Substitutions in a nanobody against a CBS domain protein

The target was a CBS domain-containing protein from Nitrospirota, and the sequence used may represent just one domain of it.

Target sequence: MAGSGGPIQRPLAMMMRPITRTVHPDDTLLAVARQLRDARVGAMLVADHGDYVGIVSEADLVRKAMASGAAAEQVMARSVMSAPVMTIDIARSAHEASDVMAERGIRHLVITEEGRVVGMISVRDLLRYFKNWGTL

Starting nanobody: QVKLEESGGGLVQAGRSLRLSCAASEHIDSFVAMGWFRQAPGKERESVAVILIERDSTSYADSVKGRFTISRDNAKKTLYLQMNSLKPEDTAVYYCAANVVGPERYTSWGQGTQVTVSS

A model of the two together, with the target as the first chain:
């Protein structure tokens, strides 16, 4: 019922990435950077004791650590992560997800089903989706 | 590349039933999600039914709830849509889609199968 999003049901399910890797709040930014590189993603969820407590992005590494002159081995994910995690219900439309990203100035959203995290999408995922539909 | 092939469409009288099938070229157990979508002439493509594979969680468009059932047979690599109590408004091309995880994640679409419901 919540998050009906109009006539298109669960379009986000068809474009979302599964949550296969996370980082810990106490991981160094060097470790985070390596995980982002190896997984080929721009952001990663931060998990602590079964809860998703934040999201850390390539932009966070640049703006919050490198720009301040901090050593990547001395700064932890918790210091630069965005918290709380920004979410959108799986029943919402791709346009609604795009609007949230634009309004909040963010490039990643976590997808929930009845409050449970089921995946993640990026601006890149949305662009791929809209390109494949051909008329948006 | 995963290929999806729909079948089971056709011309049917209102009130009757059809069962659509979508055969996948690979095992579907590892997909993130699969679903049925439809596009009627002059309208945007809309989701009809979606299943999240790992959780086996299903959802339906309000217009088809109680009449349509999505299901799958992993051994046959096949997704189904049972469509009961068909209405002229259900007339559309029906597409199968899958969210596939691999080195590069992508959405695969079938070519579609026509369903025409006559009054």

The site centred on the target's methionine-rich segment from R10 to P18, where a short helix (A13 to M15) runs into a loop. Nearby lay I90 in another loop, the strand residues E113, R116 and V118, and a helix carrying R128, Y129 and W133. The nanobody met this surface with all three CDRs and part of its framework. Both chains are numbered sequentially, so nanobody positions follow no antibody scheme.

All structures and outcomes were computed rather than measured, with a model's score for the interface standing in for binding. Each mutant was built on the best design so far, called the reference, and compared with it. Substitutions were always in the nanobody.

1. A33F in CDR1 with T58E in CDR2 was far inferior by the score. A33 had rested against the target's A13, while T58 only grazed R10. The mutant could not be placed reliably on the target, so its new contacts were unknown. A phenyl ring may have been too large for a spot that suited a methyl group, though the glutamate could also have contributed.

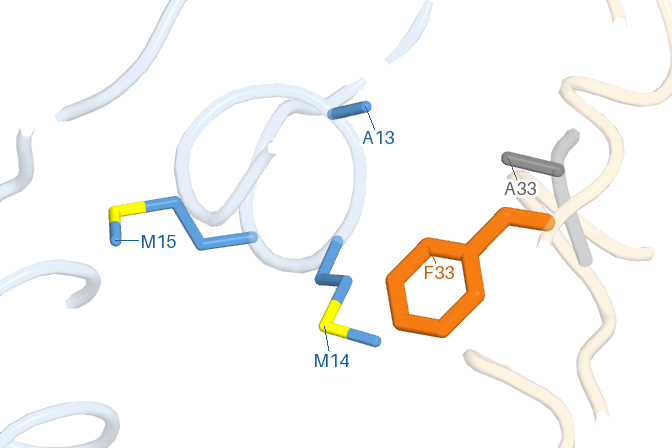
The A33F substitution beside target A13, M14 and M15, with the old side chain in gray, the new one in orange and target residues in blue. Dashes in these pictures mark polar contacts in a single prediction; a bond that most other predictions lack is treated as absent in the text.

2. L52W and R55E in CDR2, with T107M in CDR3, were predicted to weaken binding greatly. L52 had lain against target I90, and T107 had hydrogen-bonded to the backbone of M14. R55 had formed a salt bridge with E113 while leaning on R116 and V118. No dependable complex emerged, but a glutamate facing E113 would plausibly have turned attraction into repulsion.

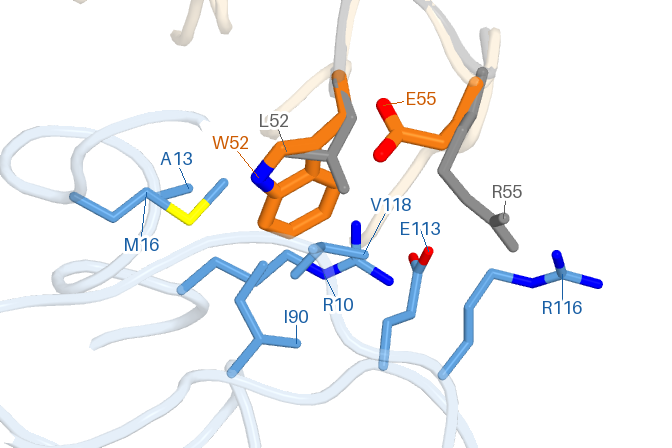
L52W and R55E laid onto the reference pose, with target I90, E113, R116 and V118.

3. The CDR2 mutant L52I, R55H, S57T also scored far below the reference. The original residues had touched target I90 and held E113 twice, through the R55 salt bridge and a hydrogen bond from S57. The mutant's position was uncertain. Two of the substitutions were conservative, but histidine is shorter than arginine and mostly neutral, so it probably could not replace the salt bridge.

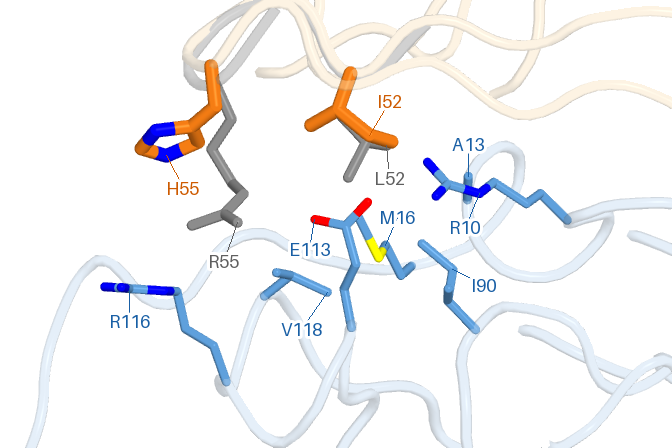
L52I and R55H superposed on the reference pose, near target I90, E113 and R116.

4. Combining A33I, R55D and R105M, one in each CDR, gave much weaker predicted binding. R105 had hydrogen-bonded to the backbone of target M15, lain along M16 and R17, and paired with D125, despite the nearby positive charges of R17 and R128. Methionine could not supply those polar bonds. With added bulk facing A13, an acid facing E113 and no trustworthy structure, the cause could not be narrowed down.

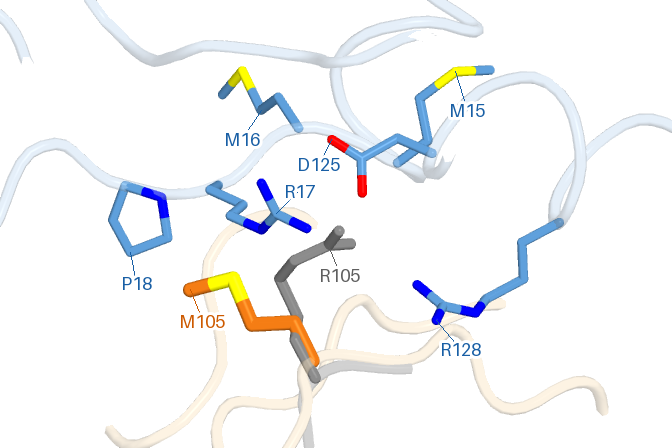
R105M laid onto the reference pose, among target M15, M16, R17, D125 and R128.

5. M34Q in CDR1, with L52R and S59K in CDR2, was inferior by a wide margin. M34 had only brushed target M14, L52 had contacted I90, and S59 had hydrogen-bonded to R10. The model found no convincing arrangement for the mutant. The new positive charges would have faced a hydrophobic residue and an arginine, both unlikely partners, and glutamine may have disturbed the nanobody's core.

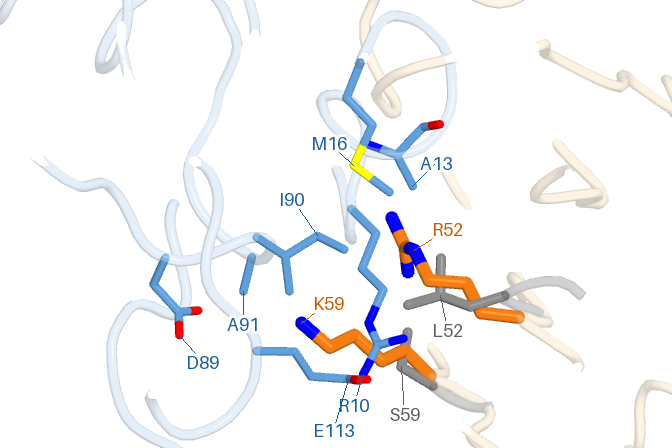
L52R and S59K superposed on the reference pose, with target R10, M16 and I90.

6. The mutant carrying S59R in CDR2 and N99F in CDR3 was predicted to bind far more weakly. N99 had hydrogen-bonded to the target backbone at A13 and M16 and nestled against M14. A phenylalanine side chain cannot make those bonds, and arginine at 59 would have confronted the target's R10. Either might explain the result, but the modelled complex was too uncertain to tell.

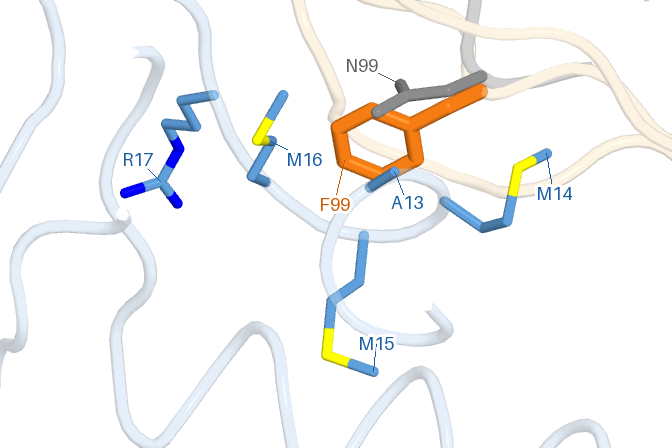
N99F laid onto the reference pose, beside the target segment from A13 to R17.

7. With R55G and S57D in CDR2, the score was again far inferior. Both original side chains had engaged target E113. Glycine removed the one that formed the salt bridge, and aspartate replaced a hydrogen-bond donor with a like charge. Although no reliable geometry was obtained, the result suggested that E113 needed complementary partners.

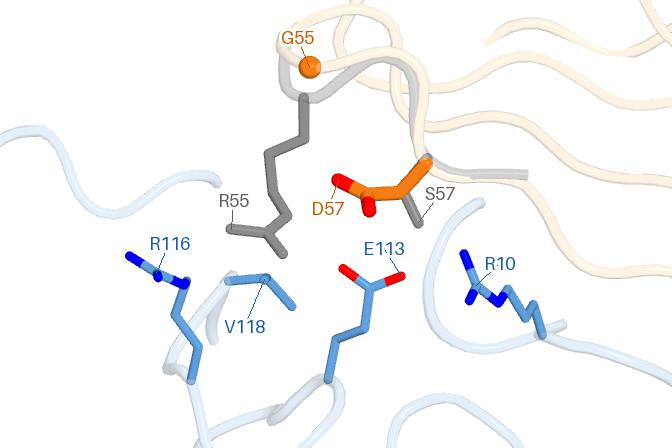
R55G and S57D superposed on the reference pose, with target R10, E113, R116 and V118.

8. G35S in CDR1, R55Y in CDR2 and R105W in CDR3 together brought a large drop in predicted binding. G35 had made only marginal contact with target M14, whereas the arginines had paired with E113 and D125. The aromatic replacements gave up both salt bridges and needed room for rigid rings. Where they would settle remained unresolved.

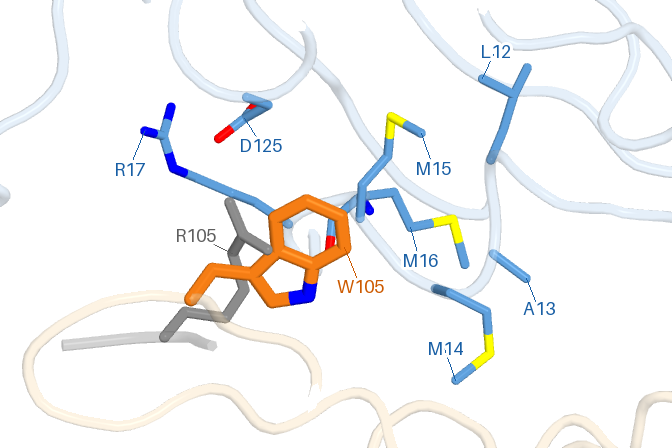
R105W laid onto the reference pose, near target M15, M16, R17 and D125.

9. L52Y in CDR2, with N99V and R105S in CDR3, fell well short of the reference by the score. The model could not dock this mutant with any certainty. Valine lacked the amide with which N99 had gripped the target backbone, serine was probably too short to reach D125, and tyrosine may have crowded I90. Their separate effects were unknown.

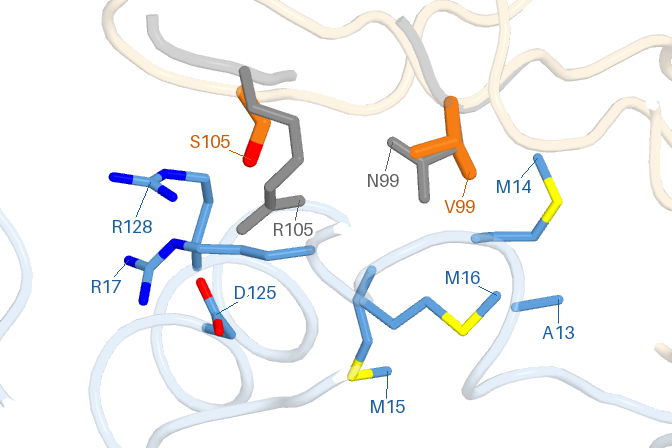
N99V and R105S superposed on the reference pose, with target A13 to R17, D125 and R128.

10. Much weaker binding was predicted for the CDR3 pair N99Y and R105P. Both original residues had hydrogen-bonded to the target backbone between A13 and M16, and no credible complex formed without them. Tyrosine may have been too bulky for the space beside M14, while proline removed a charge and constrained the loop. This mutant could not separate the two effects.

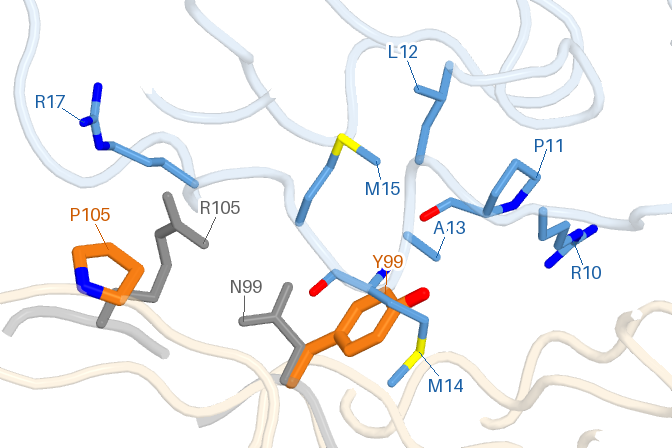
N99Y and R105P laid onto the reference pose, near target A13, M14, M15 and R17.

11. L52I in CDR2 with R105I in CDR3 was inferior by the score, though less severely than the preceding mutants. I52 kept the contact with target I90 and added M16. I105 still touched R17 but lacked the M15 hydrogen bond, the M16 contact and the D125 salt bridge. Those losses may have outweighed relief from the like charges of R17 and R128, although the change in shape at 52 could also have mattered.

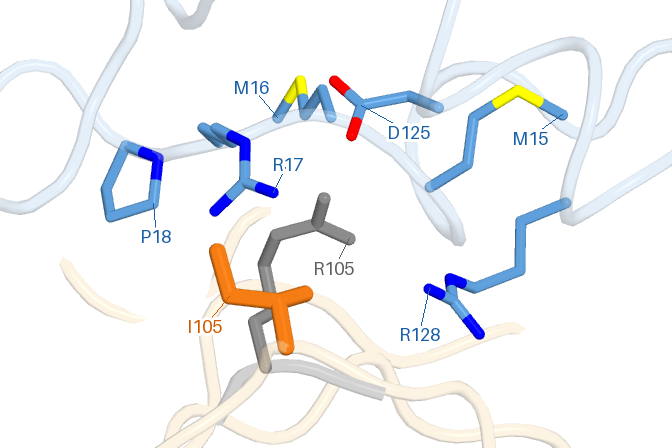
R105I with target M15, M16, R17, P18, D125 and R128.

12. S59K in CDR2, with A98W and R105K in CDR3, was predicted to bind much more weakly. A98 had been just within reach of target M14, and tryptophan may not have fitted at the base of the loop. K59 would have brought a positive charge toward R10. Lysine preserved the charge at 105, but without a reliable structure its pairing with D125 could not be judged.

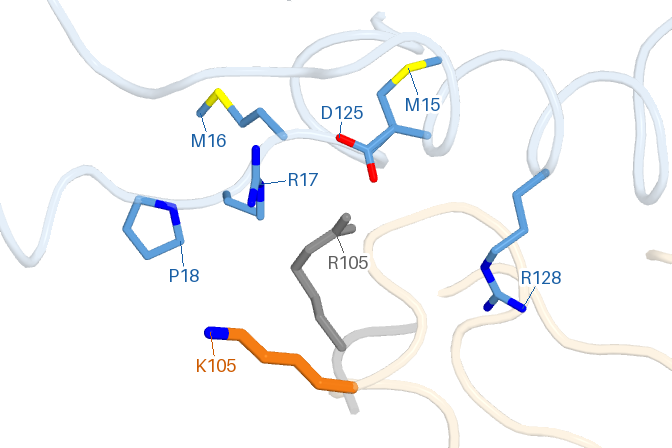
R105K beside target M15, M16, R17, D125 and R128.

13. R105P and T107V in CDR3 were superior by the score, and this mutant became the reference. P105 kept only the contact with target R17, giving up the bonds to M15 and D125 but also the close approach of like charges. V107 exchanged threonine's hydrogen bond to the M14 backbone for hydrophobic contact with M14 and Y129. The nanobody shifted, so that L52 reached A13 and N99 gained a hydrogen bond to the M14 backbone. Snugger nonpolar packing may explain the gain, though neither substitution was tested alone. Since proline was acceptable here, N99Y became the likelier liability in mutant 10.

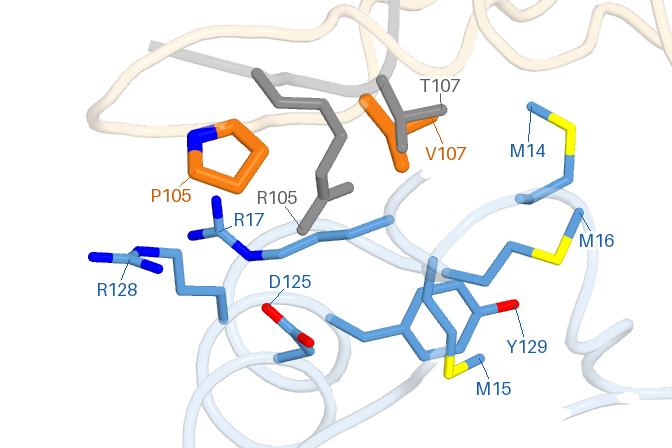
R105P and T107V with target M14, M15, R17, D125, R128 and Y129.

14. R55L in CDR2, with P103A and P105M in CDR3, was far inferior to the new reference. L55 lost the salt bridge and only skimmed target E113, R116 and V118. A103 had no consistent contact where proline had grazed R17 and R40, while M105 touched R17 and P18. The nanobody moved: its R45 gained contact with target L136 and its S59 with R10, but its framework residues F37 and S47 left P11. The added contacts evidently did not compensate, and replacing two prolines may also have loosened CDR3.

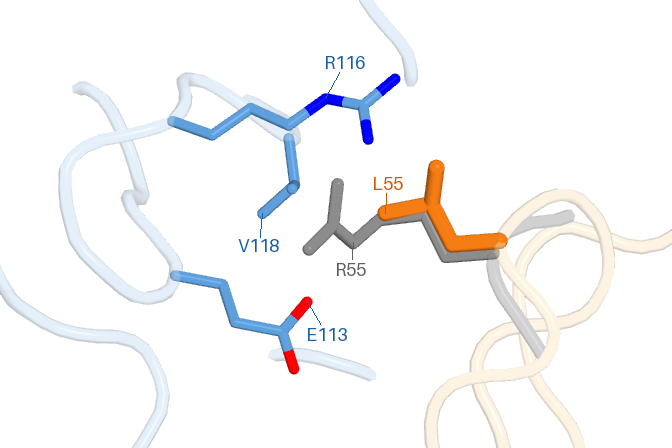
R55L facing target E113, R116 and V118.

15. The mutant with R55K in CDR2 and P103A in CDR3 was predicted to bind more weakly. Lysine stayed against the like-charged target R116 but lost the E113 salt bridge and the V118 contact, suggesting that charge alone could not replace arginine's reach and shape. A103 again made no lasting contact. As the complex rearranged, nanobody Y106 engaged M15 and R17, while N99 lost its bond to the M14 backbone and P105 left R17. P103A may have shared responsibility.

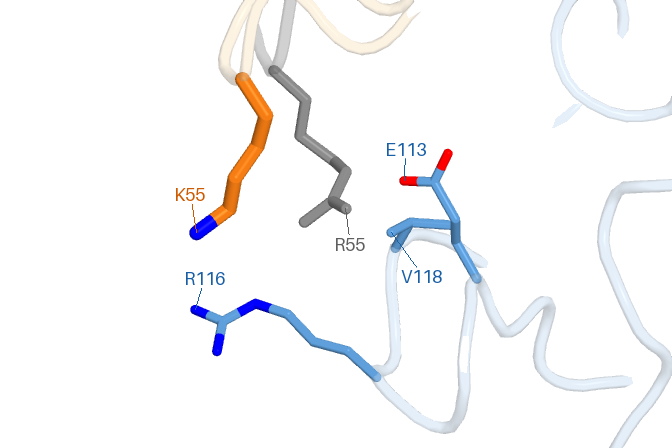
R55K near target E113, R116 and V118.

16. D56G in CDR2, with G102D and Y106H in CDR3, was predicted to bind more tightly, and all three were carried forward. Position 56 had no persistent target contact before or after. G102 and Y106 had only brushed target R17 and N132, respectively, and neither replacement made a stable contact. Elsewhere, R55 stopped packing against R116, though the two charges stayed close. The contacts did not explain the improvement.

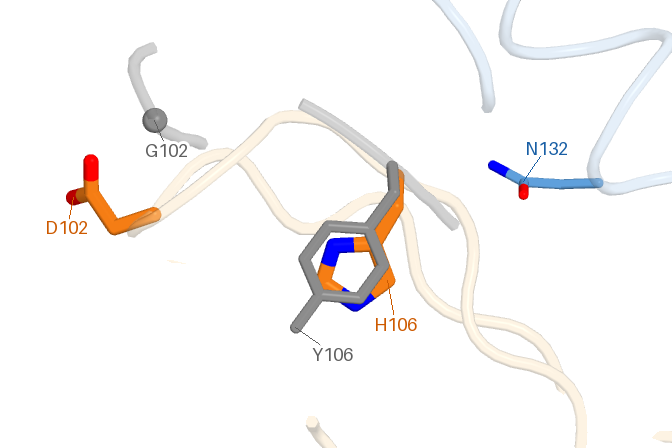
G102D and Y106H, with target N132.

Mutant 16 was the best design overall. It carried D56G, G102D, R105P, Y106H and T107V, was far superior to the starting nanobody by the score, and had a confidently predicted interface.

Final nanobody: QVKLEESGGGLVQAGRSLRLSCAASEHIDSFVAMGWFRQAPGKERESVAVILIERGSTSYADSVKGRFTISRDNAKKTLYLQMNSLKPEDTAVYYCAANVVDPEPHVSWGQGTQVTVSS

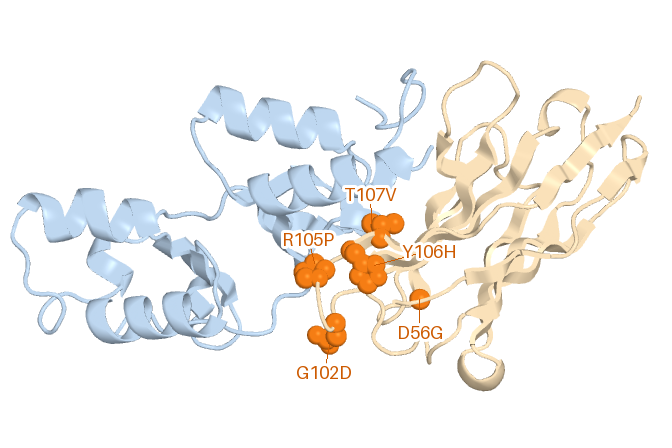
The whole final complex, with the target in pale blue, the nanobody in pale orange and side chains that differ from the start as orange spheres.

For this target, the predictions favored a largely hydrophobic face with a few well-placed polar groups. Nanobody V32 and V101 covered target P18, A33 met A13, and L52 lay among A13, M16, I90 and V118. F37, S47 and V50 gathered around P11, while F37 and W109 contacted W133. The favored CDR3 paired proline at 105, against R17, with valine at 107, against M14 and Y129, and did without the D125 salt bridge. The polar anchors were asparagine at 99, bonded to the backbone of A13, M14 and M16, and arginine at 55 with serine at 57, both holding E113.

The predictions disfavored mutants that replaced R55 (even with lysine) or N99, enlarged A33, or put aromatic or charged residues at 52. The same went for an acid facing E113 or a positive charge at 59 near R10. Because every substitution came with others, these remained inferences from combinations rather than isolated effects.